The target is an ABM domain-containing protein.

Target sequence: MSDFLVYLDTSDVQPGKLGELKVAMEDLASFVEANEPRIIAYDVYFSDDGTRMNVLQVHQDLASLEFHLEVAGPRFPPIAPLVRLRTIEIFGAVNEELVKQLEAKTQLLGGTVIIRNLHAGFARVAV

Starting minibinder sequence: MELTEYQKAVIQFGEERIRLAIELGFSKESVRRMAKGYAEVYKEAGLDEYWKELKKDVDEYLQ

In silico complex, binder last:
């Protein structure tokens, strides 16, 4: 079974903030690429009409997501006025401490945390 | 003093995240890394006095 952990959040874009949000998310993605070597993928998506954003993250393991929350956490507040977070979905195994850290993010940005447990699967990505 | 919504978010999130890390017993290395990142963001936001107060909790934990 795969050890990978997938993070997917879903947010509404605050009215009039799309341009500013795009710049902020470009900056955040660049920070993540430079500072978090265990993240396999960090992708920011916008819906066609620009009203919805998704951030998709593929982590080698749970420790990668924990590290992300530690080092990138200070960069979450600049995004708070630009979005309304609806959900954080985690596909993979988590522990209570990680869930509490994710819930602190939802206290700031809104929304709820949803855990999806692995039943079956595989990964062909080398680490 | 008048705080922007951005400044309020920095204070609230920084206090919540640092306090939670201490309560959960994060390693001193992890808390030190977090504190470095939040110190930078507080300074950029013009919140040095608020950082000084939060830093007291960090320094006590790192002793």
């Amino acid at each position: 079974m795969s050890d990978f952990l997938v993070y997917l959040d879903t947010s509404d874009v605050q009215p009039g903030k799309l341009g500013e949000l795009k710049v902020a998310m470009e900056d955040l993605a660049s920070f993540v690429e430079a500072n978090e070597p265990r993240i396999i993928a960090y992708d920011v998506y916008f819906s066609d009409d620009g009203t919805r954003m998704n951030v998709l993250q593929v982590h080698q393991d749970l420790a990668s997501l924990e590290f992300h929350l530690e080092v990138a956490g200070p960069r979450f507040p600049p995004i708070a006025p630009l979005v309304r977070l609806r959900t954080i979905e985690i596909f993979g195994a988590v522990n209570e401490e990680l869930v509490k850290q994710l819930e602190a993010k939802t206290q700031l940005l809104g929304g709820t945390v949803i855990i999806r447990n692995l039943h079956a699967g595989f990964a062909r990505v080398a680490v | 003093m008048e705080l922007t919504e951005y400044q309020k978010a920095v204070i609230q999130f920084g206090e919540e995240r640092i306090r939670l890390a201490i309560e959960l017993g994060f390693s001193k290395e992890s808390v030190r890394r977090m504190a470095k990142g939040y110190a930078e963001v507080y300074k950029e936001a013009g919140l040095d006095e608020y950082w000084k107060e939060l830093k007291k909790d960090v320094d006590e934990y790192l002793q």

All structures and binding effects here are a prediction model's informed guesses; none has been measured.

The first mutant carries Phe26Met, in the loop between the binder's first two helices, where the phenylalanine rests against target Gln101. The model estimates that this replacement greatly boosts binding. Met26 keeps Gln101 and also reaches target Glu70, while binder Glu16 and Arg17 pick up target Leu108. A flexible side chain may let the loop and helix 1 settle more closely in this background. This mutant becomes the parent, the design on which further replacements are made.

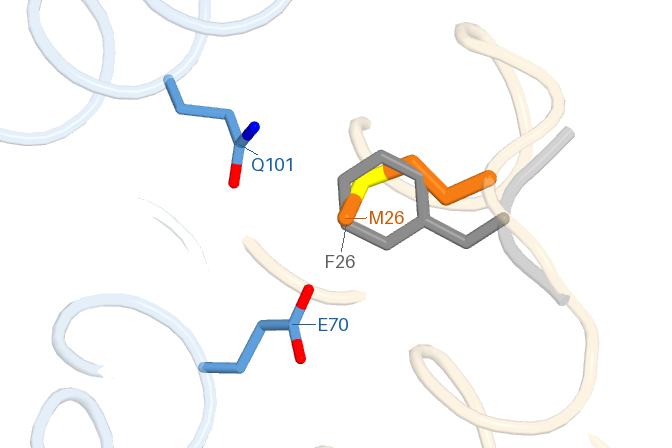
Phe26Met, with the old side chain in gray, the new one in orange, and target Glu70 and Gln101 in blue. Each close-up shows one of several predicted models, with close polar atoms joined by dashes; a bond that most other predictions lack is treated as absent in the text.

Gly37Arg and Glu44His come together in helix 2, where Gly37 grazes target Pro74 and Glu44 just reaches target Arg75. Relative to the parent, the pair makes a much poorer predicted binder. The model cannot place it reliably on the target. Arginine may be too large for the space beside Pro74, though losing an acid near Arg75 could also matter.

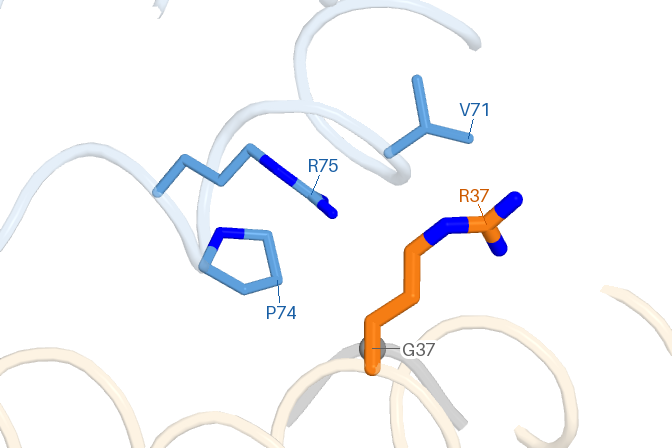
Gly37Arg beside target Val71, Pro74 and Arg75.

Tyr38Leu replaces a helix 2 ring that lies against target Pro74. Against the parent, it likely loses heavily on binding. No dependable arrangement of the complex emerges. Aromatic faces stack well on proline rings, and a shorter, branched leucine is probably a poor substitute.

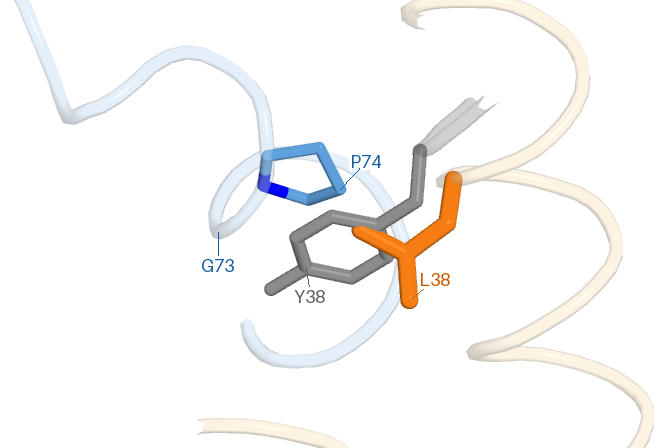
Tyr38Leu near target Gly73 and Pro74.

Tyr38Met puts an unbranched chain in place of that same ring on target Pro74. With this replacement, the binder is expected to bind far worse. Met38 still meets Pro74, but the binder shifts: Tyr6, Ala9 and Val10 leave target Pro77, while Arg17 gains target Gly73 and Leu20 gains target Ala104 and Gln107. Taken with the leucine result, this suggests that the tyrosine helps set the binder's orientation in a way hydrophobicity alone cannot.

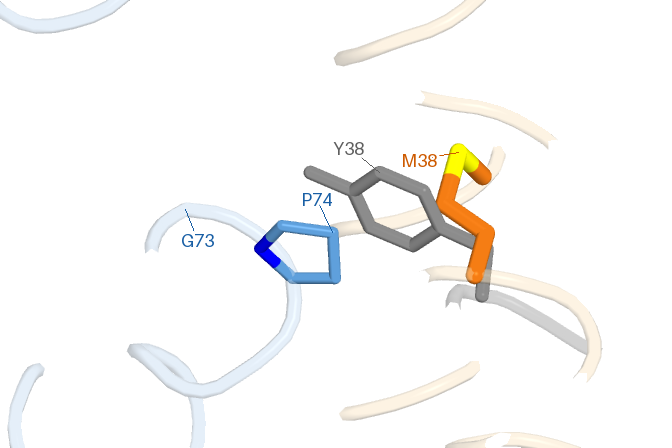
Tyr38Met alongside target Gly73 and Pro74.

The next mutant combines Gln12Arg, at a helix 1 position touching target Leu108, with Ser30Thr, at a helix 2 position hydrogen bonded to target Glu70. The model estimates that binding falls sharply. It finds no convincing placement, so there are no new contacts to read. A charge beside leucine or a branched residue crowding the hydrogen bond could each be responsible.

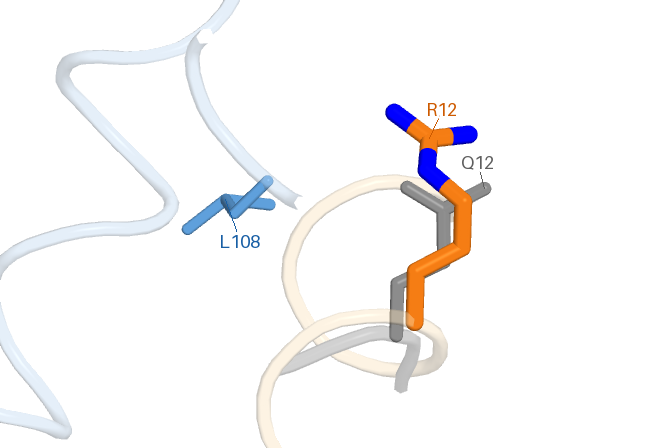
Gln12Arg next to target Leu108.

Arg17Met removes a helix 1 arginine that hydrogen bonds to target Gln101 and leans on it and Leu108, and Gly37Ala adds a methyl where the binder only skims target Pro74. Together they make a better predicted binder than the parent. Met17 gives up the hydrogen bond but lies against target Gln101, Ala104 and Leu108. Ala37 meets target Val71 and Pro74, and binder Tyr38 gains target Gly73. Both replacements plausibly improve the nonpolar fit, though neither can be credited alone. Both pass into the new parent.

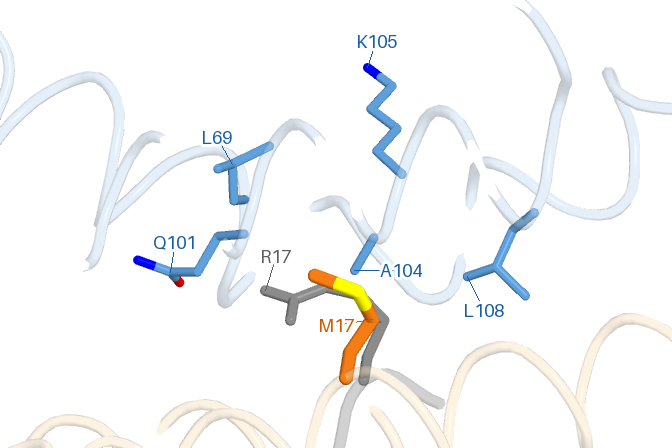
Arg17Met among target Leu69, Gln101, Ala104, Lys105 and Leu108.

Arg33Ser shortens a helix 2 residue that forms a salt bridge with target Glu70 and stretches over target Phe67 and Val71. Against the parent, it likely loses on binding. Serine makes only glancing contact with those residues. Arginine seems to do two jobs here, pairing its charge with the acid while its long stem covers hydrophobic surface.

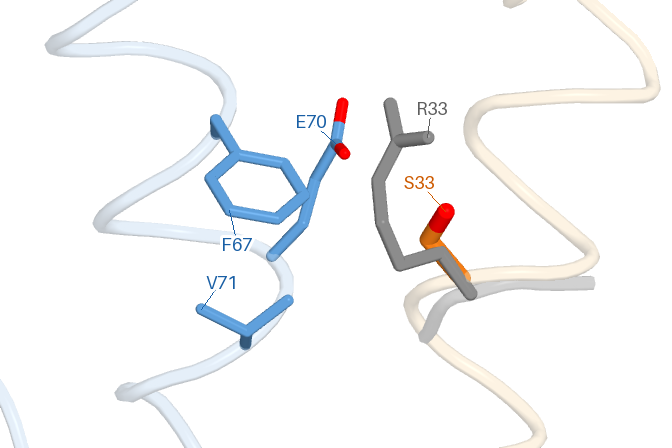
Arg33Ser facing target Phe67, Glu70 and Val71.

Val10Lys and Leu20Tyr both fall in helix 1, where the valine sits on target Pro77 and the leucine on target Gln101. If both are made, the binder is predicted to bind much worse. Its position on the target becomes uncertain. Lysine brings charge to a nonpolar contact and tyrosine needs more room than leucine, so either might unseat the helix.

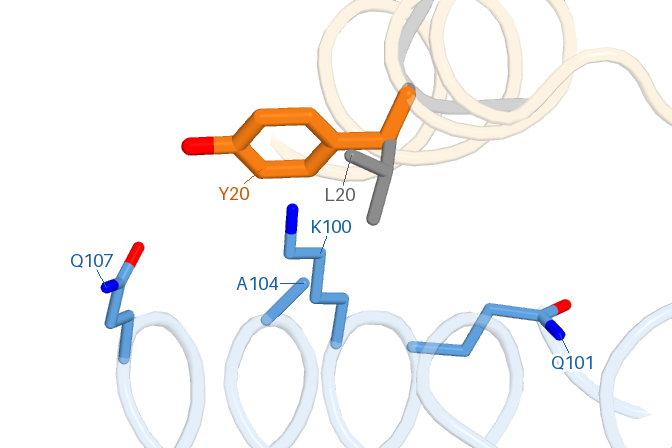
Leu20Tyr, laid onto the parent's pose, with target Lys100, Gln101, Ala104 and Gln107.

Glu16Leu and Met17Tyr change neighbors in helix 1 that both touch target Leu108, with Met17 also meeting target Gln101 and Ala104. By the model's estimate, binding is greatly diminished. Yet Leu16 reaches target Ala104, Gln107 and Leu108, and Tyr17 keeps the methionine's partners, adds target Lys105 and hydrogen bonds to the backbone of Gln101 and Lys105. Binder Leu20 does lose Gln101, but the contacts do not explain so large a drop.

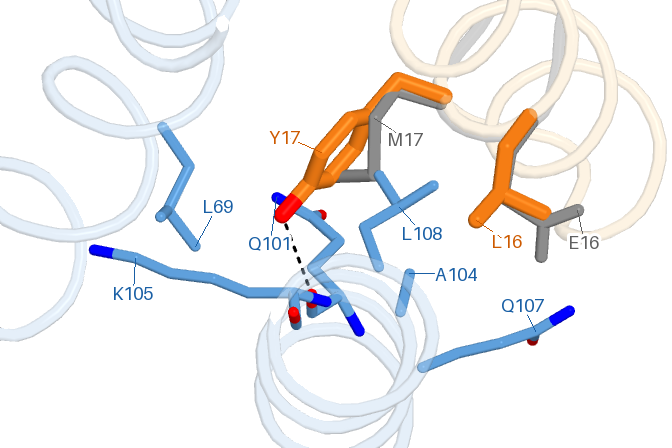
Met17Tyr and Glu16Leu with target Leu69, Gln101, Ala104, Lys105, Gln107 and Leu108.

Val41Met lengthens a helix 2 side chain that abuts target Pro74. Relative to the parent, this gives a far poorer binder in the model. Met41 spans target Pro74 and Pro77, but the contacts of helix 1 rearrange. Binder Phe13 trades target Leu109 for Gly73, Glu16 loses target Leu108, Met17 loses target Ala104, and Leu20 gains target Lys100. The longer chain may pry helix 1 away from its hydrophobic patch.

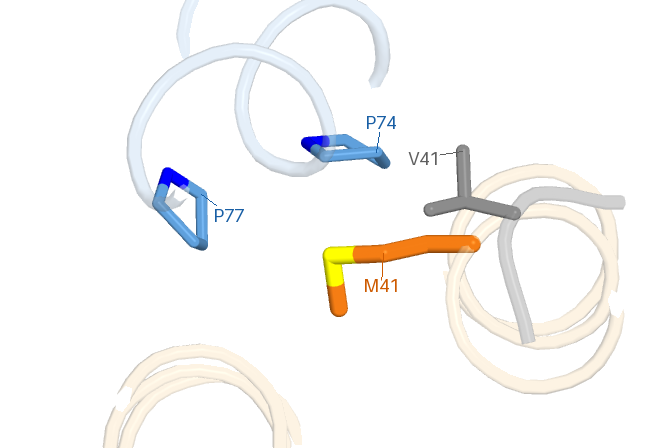
Val41Met beside target Pro74 and Pro77.

Phe13Lys is paired with Ser30Thr. The helix 1 phenylalanine nestles among target Phe76, Pro77, Leu108 and Leu109, and the serine hydrogen bonds to target Glu70. This mutant likely loses to the parent by a wide margin. The model settles on no trustworthy binding mode. Burying lysine in so greasy a site should be costly, but Ser30Thr appears in the similarly affected Gln12Arg mutant too and may share the blame.

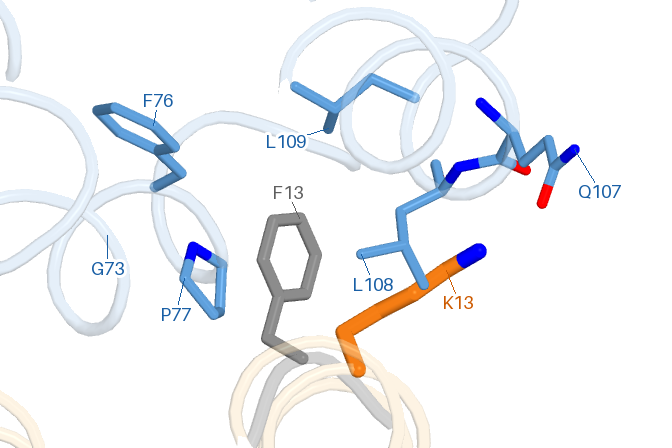
Phe13Lys, laid onto the parent's pose, amid target Gly73, Phe76, Pro77, Gln107, Leu108 and Leu109.

Leu20Met alters a helix 1 contact with target Gln101. With this replacement, the binder is expected to bind worse. Met20 only brushes Gln101 and nearby Ala104, suggesting that the compact, branched leucine fills this spot better than a more mobile chain.

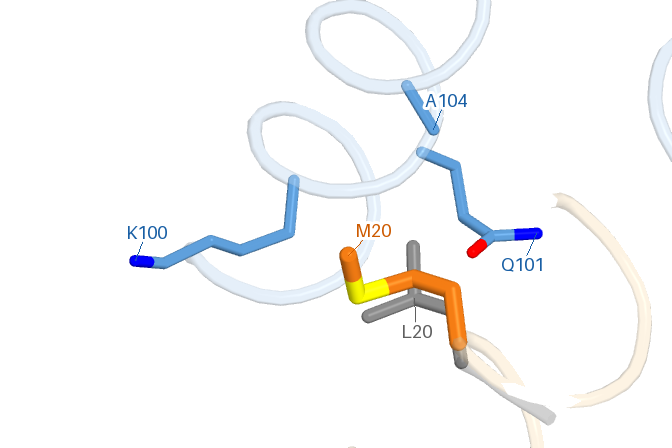
Leu20Met near target Lys100, Gln101 and Ala104.

Glu16Thr and Ala37Ile change one residue in each contacting helix, the glutamate lying on target Leu108 and the alanine on target Val71 and Pro74. The model estimates that the pair weakens binding. Both new residues keep those partners, but binder Tyr38 loses target Gly73. Isoleucine may hold helix 2 a little off the surface, although threonine, a weaker helix former than glutamate, could contribute.

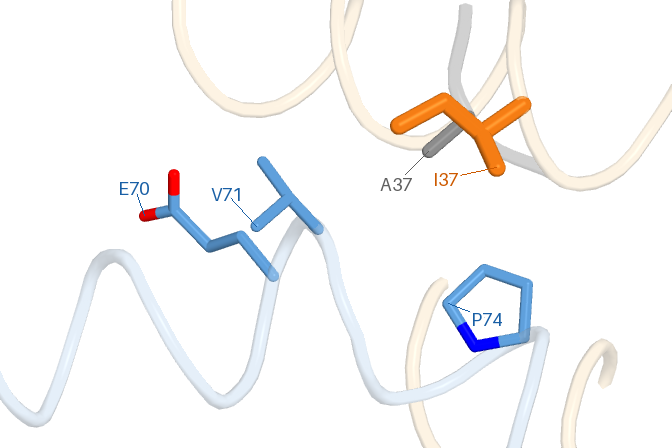
Ala37Ile opposite target Glu70, Val71 and Pro74.

Met34Asn puts a short polar residue where helix 2 presses against target Glu70. Compared with the parent, the result is a poorer predicted binder. Asn34 stays on Glu70 and hydrogen bonds to its backbone, and binder Glu44 gains a salt bridge with target Arg75. Meanwhile Met26 moves from target Gln101 to Glu97, and Tyr38 loses target Gly73. The new polar interactions presumably do not repay the loss of methionine's nonpolar bulk.

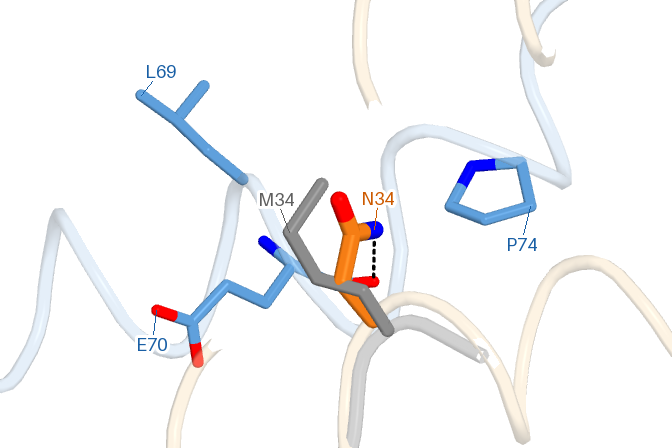
Met34Asn with target Leu69, Glu70 and Pro74.

Ala9Glu and Arg33Glu introduce acids where the helix 1 alanine touches target Pro77 and the arginine pairs with target Glu70 while covering Phe67 and Val71. Against the parent, this mutant likely loses badly on binding. Glu9 hardly reaches Pro77, and Glu33 keeps only a faint contact with Glu70. Binder Phe13, Leu20 and Tyr38 lose target Leu109, Gln101 and Gly73, respectively, though Val41 and Glu44 engage target Arg75. Repulsion between Glu33 and Glu70 is a plausible cause, but its effect cannot be separated from that of Glu9.

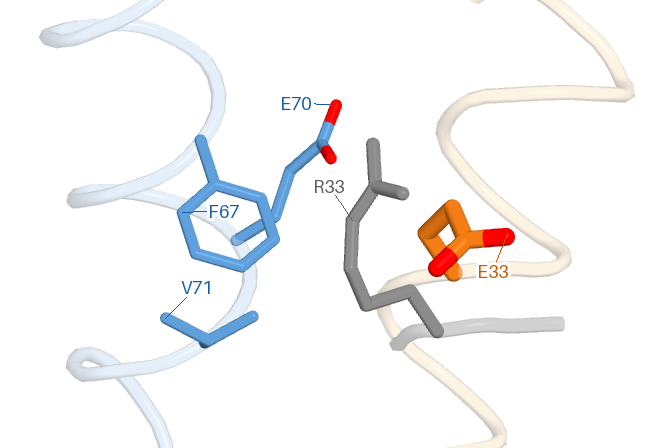
Arg33Glu facing target Phe67, Glu70 and Val71.

Phe13Tyr adds a hydroxyl to the ring among target Phe76, Pro77, Leu108 and Leu109, and Met26Phe restores the original loop residue where methionine touches target Gln101. If both are made, the binder is predicted to bind better. Tyr13 exchanges Leu109 for target Gly73 and keeps its other partners, while Phe26 covers target Lys100, Gln101 and Ala104. Binder Leu20 moves from Gln101 to target Ala104 and Gln107, Leu24 gains target Glu103, and Tyr6 and Ala9 release Pro77. Since methionine is strongly preferred at position 26 in the starting background, either that preference depends on its surroundings or Tyr13 outweighs the cost of reverting. Both replacements are kept.

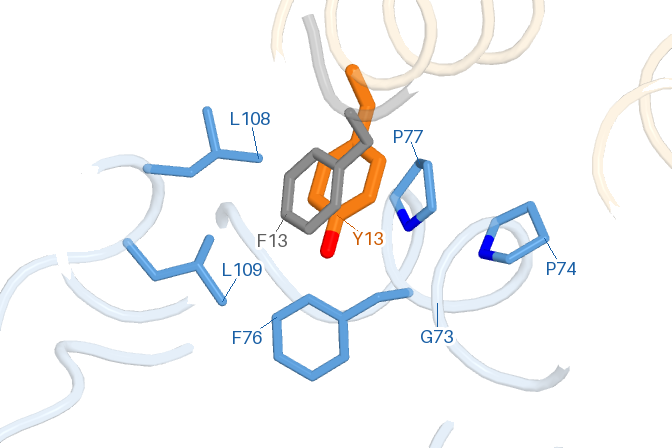
Phe13Tyr among target Gly73, Pro74, Phe76, Pro77, Leu108 and Leu109.

This mutant is the best design overall. It differs from the start by Phe13Tyr, Arg17Met and Gly37Ala, and is predicted to bind far better, with a confidently modelled interface.

Final sequence: MELTEYQKAVIQYGEEMIRLAIELGFSKESVRRMAKAYAEVYKEAGLDEYWKELKKDVDEYLQ

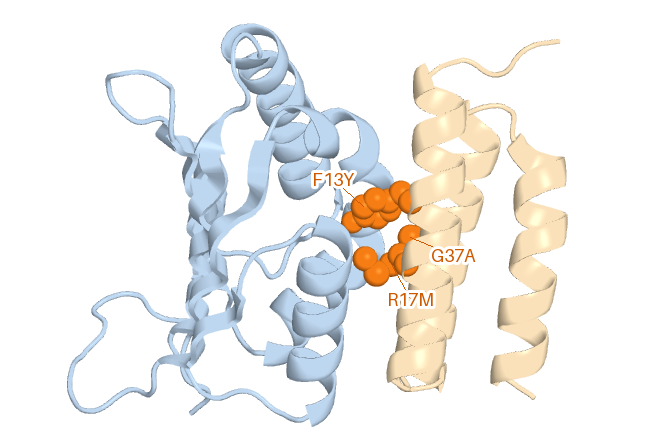
The final complex, with the target in pale blue, the binder in pale orange and the side chains that differ from the start as orange spheres.

For this target, the predictions favor two helices presenting a closely fitted, mostly nonpolar face. Helix 1 does best with an aromatic ring at position 13 against target Phe76, Pro77 and Leu108, supported by Val10 on Pro77 and by Met17 and Leu20 around target Ala104 and Leu108. Helix 2 does best with Tyr38 and a compact Val41 on target Pro74, a small Ala37 against target Val71, and Met34 alongside target Glu70. Between the helices, position 26 takes methionine or phenylalanine, perhaps depending on context. Polar contacts border this face: binder Arg33 and Ser30 hold target Glu70, Glu44 pairs with target Arg75, and loop residues Gly25 and Ser27 hydrogen bond to target Lys100 and Glu97, respectively.

The predictions disfavor trading the binder's Tyr38 for an aliphatic residue, lengthening Val41 or Leu20 to methionine, shortening Met34 to a polar residue, or giving up Arg33. Paired replacements also argue, less directly, against charges at positions 9, 10, 12 and 13, bulky residues at 17, 20 and 37, and threonine at 30. Extra contacts or hydrogen bonds do not by themselves improve predicted binding, which appears to depend more on keeping both helices seated together.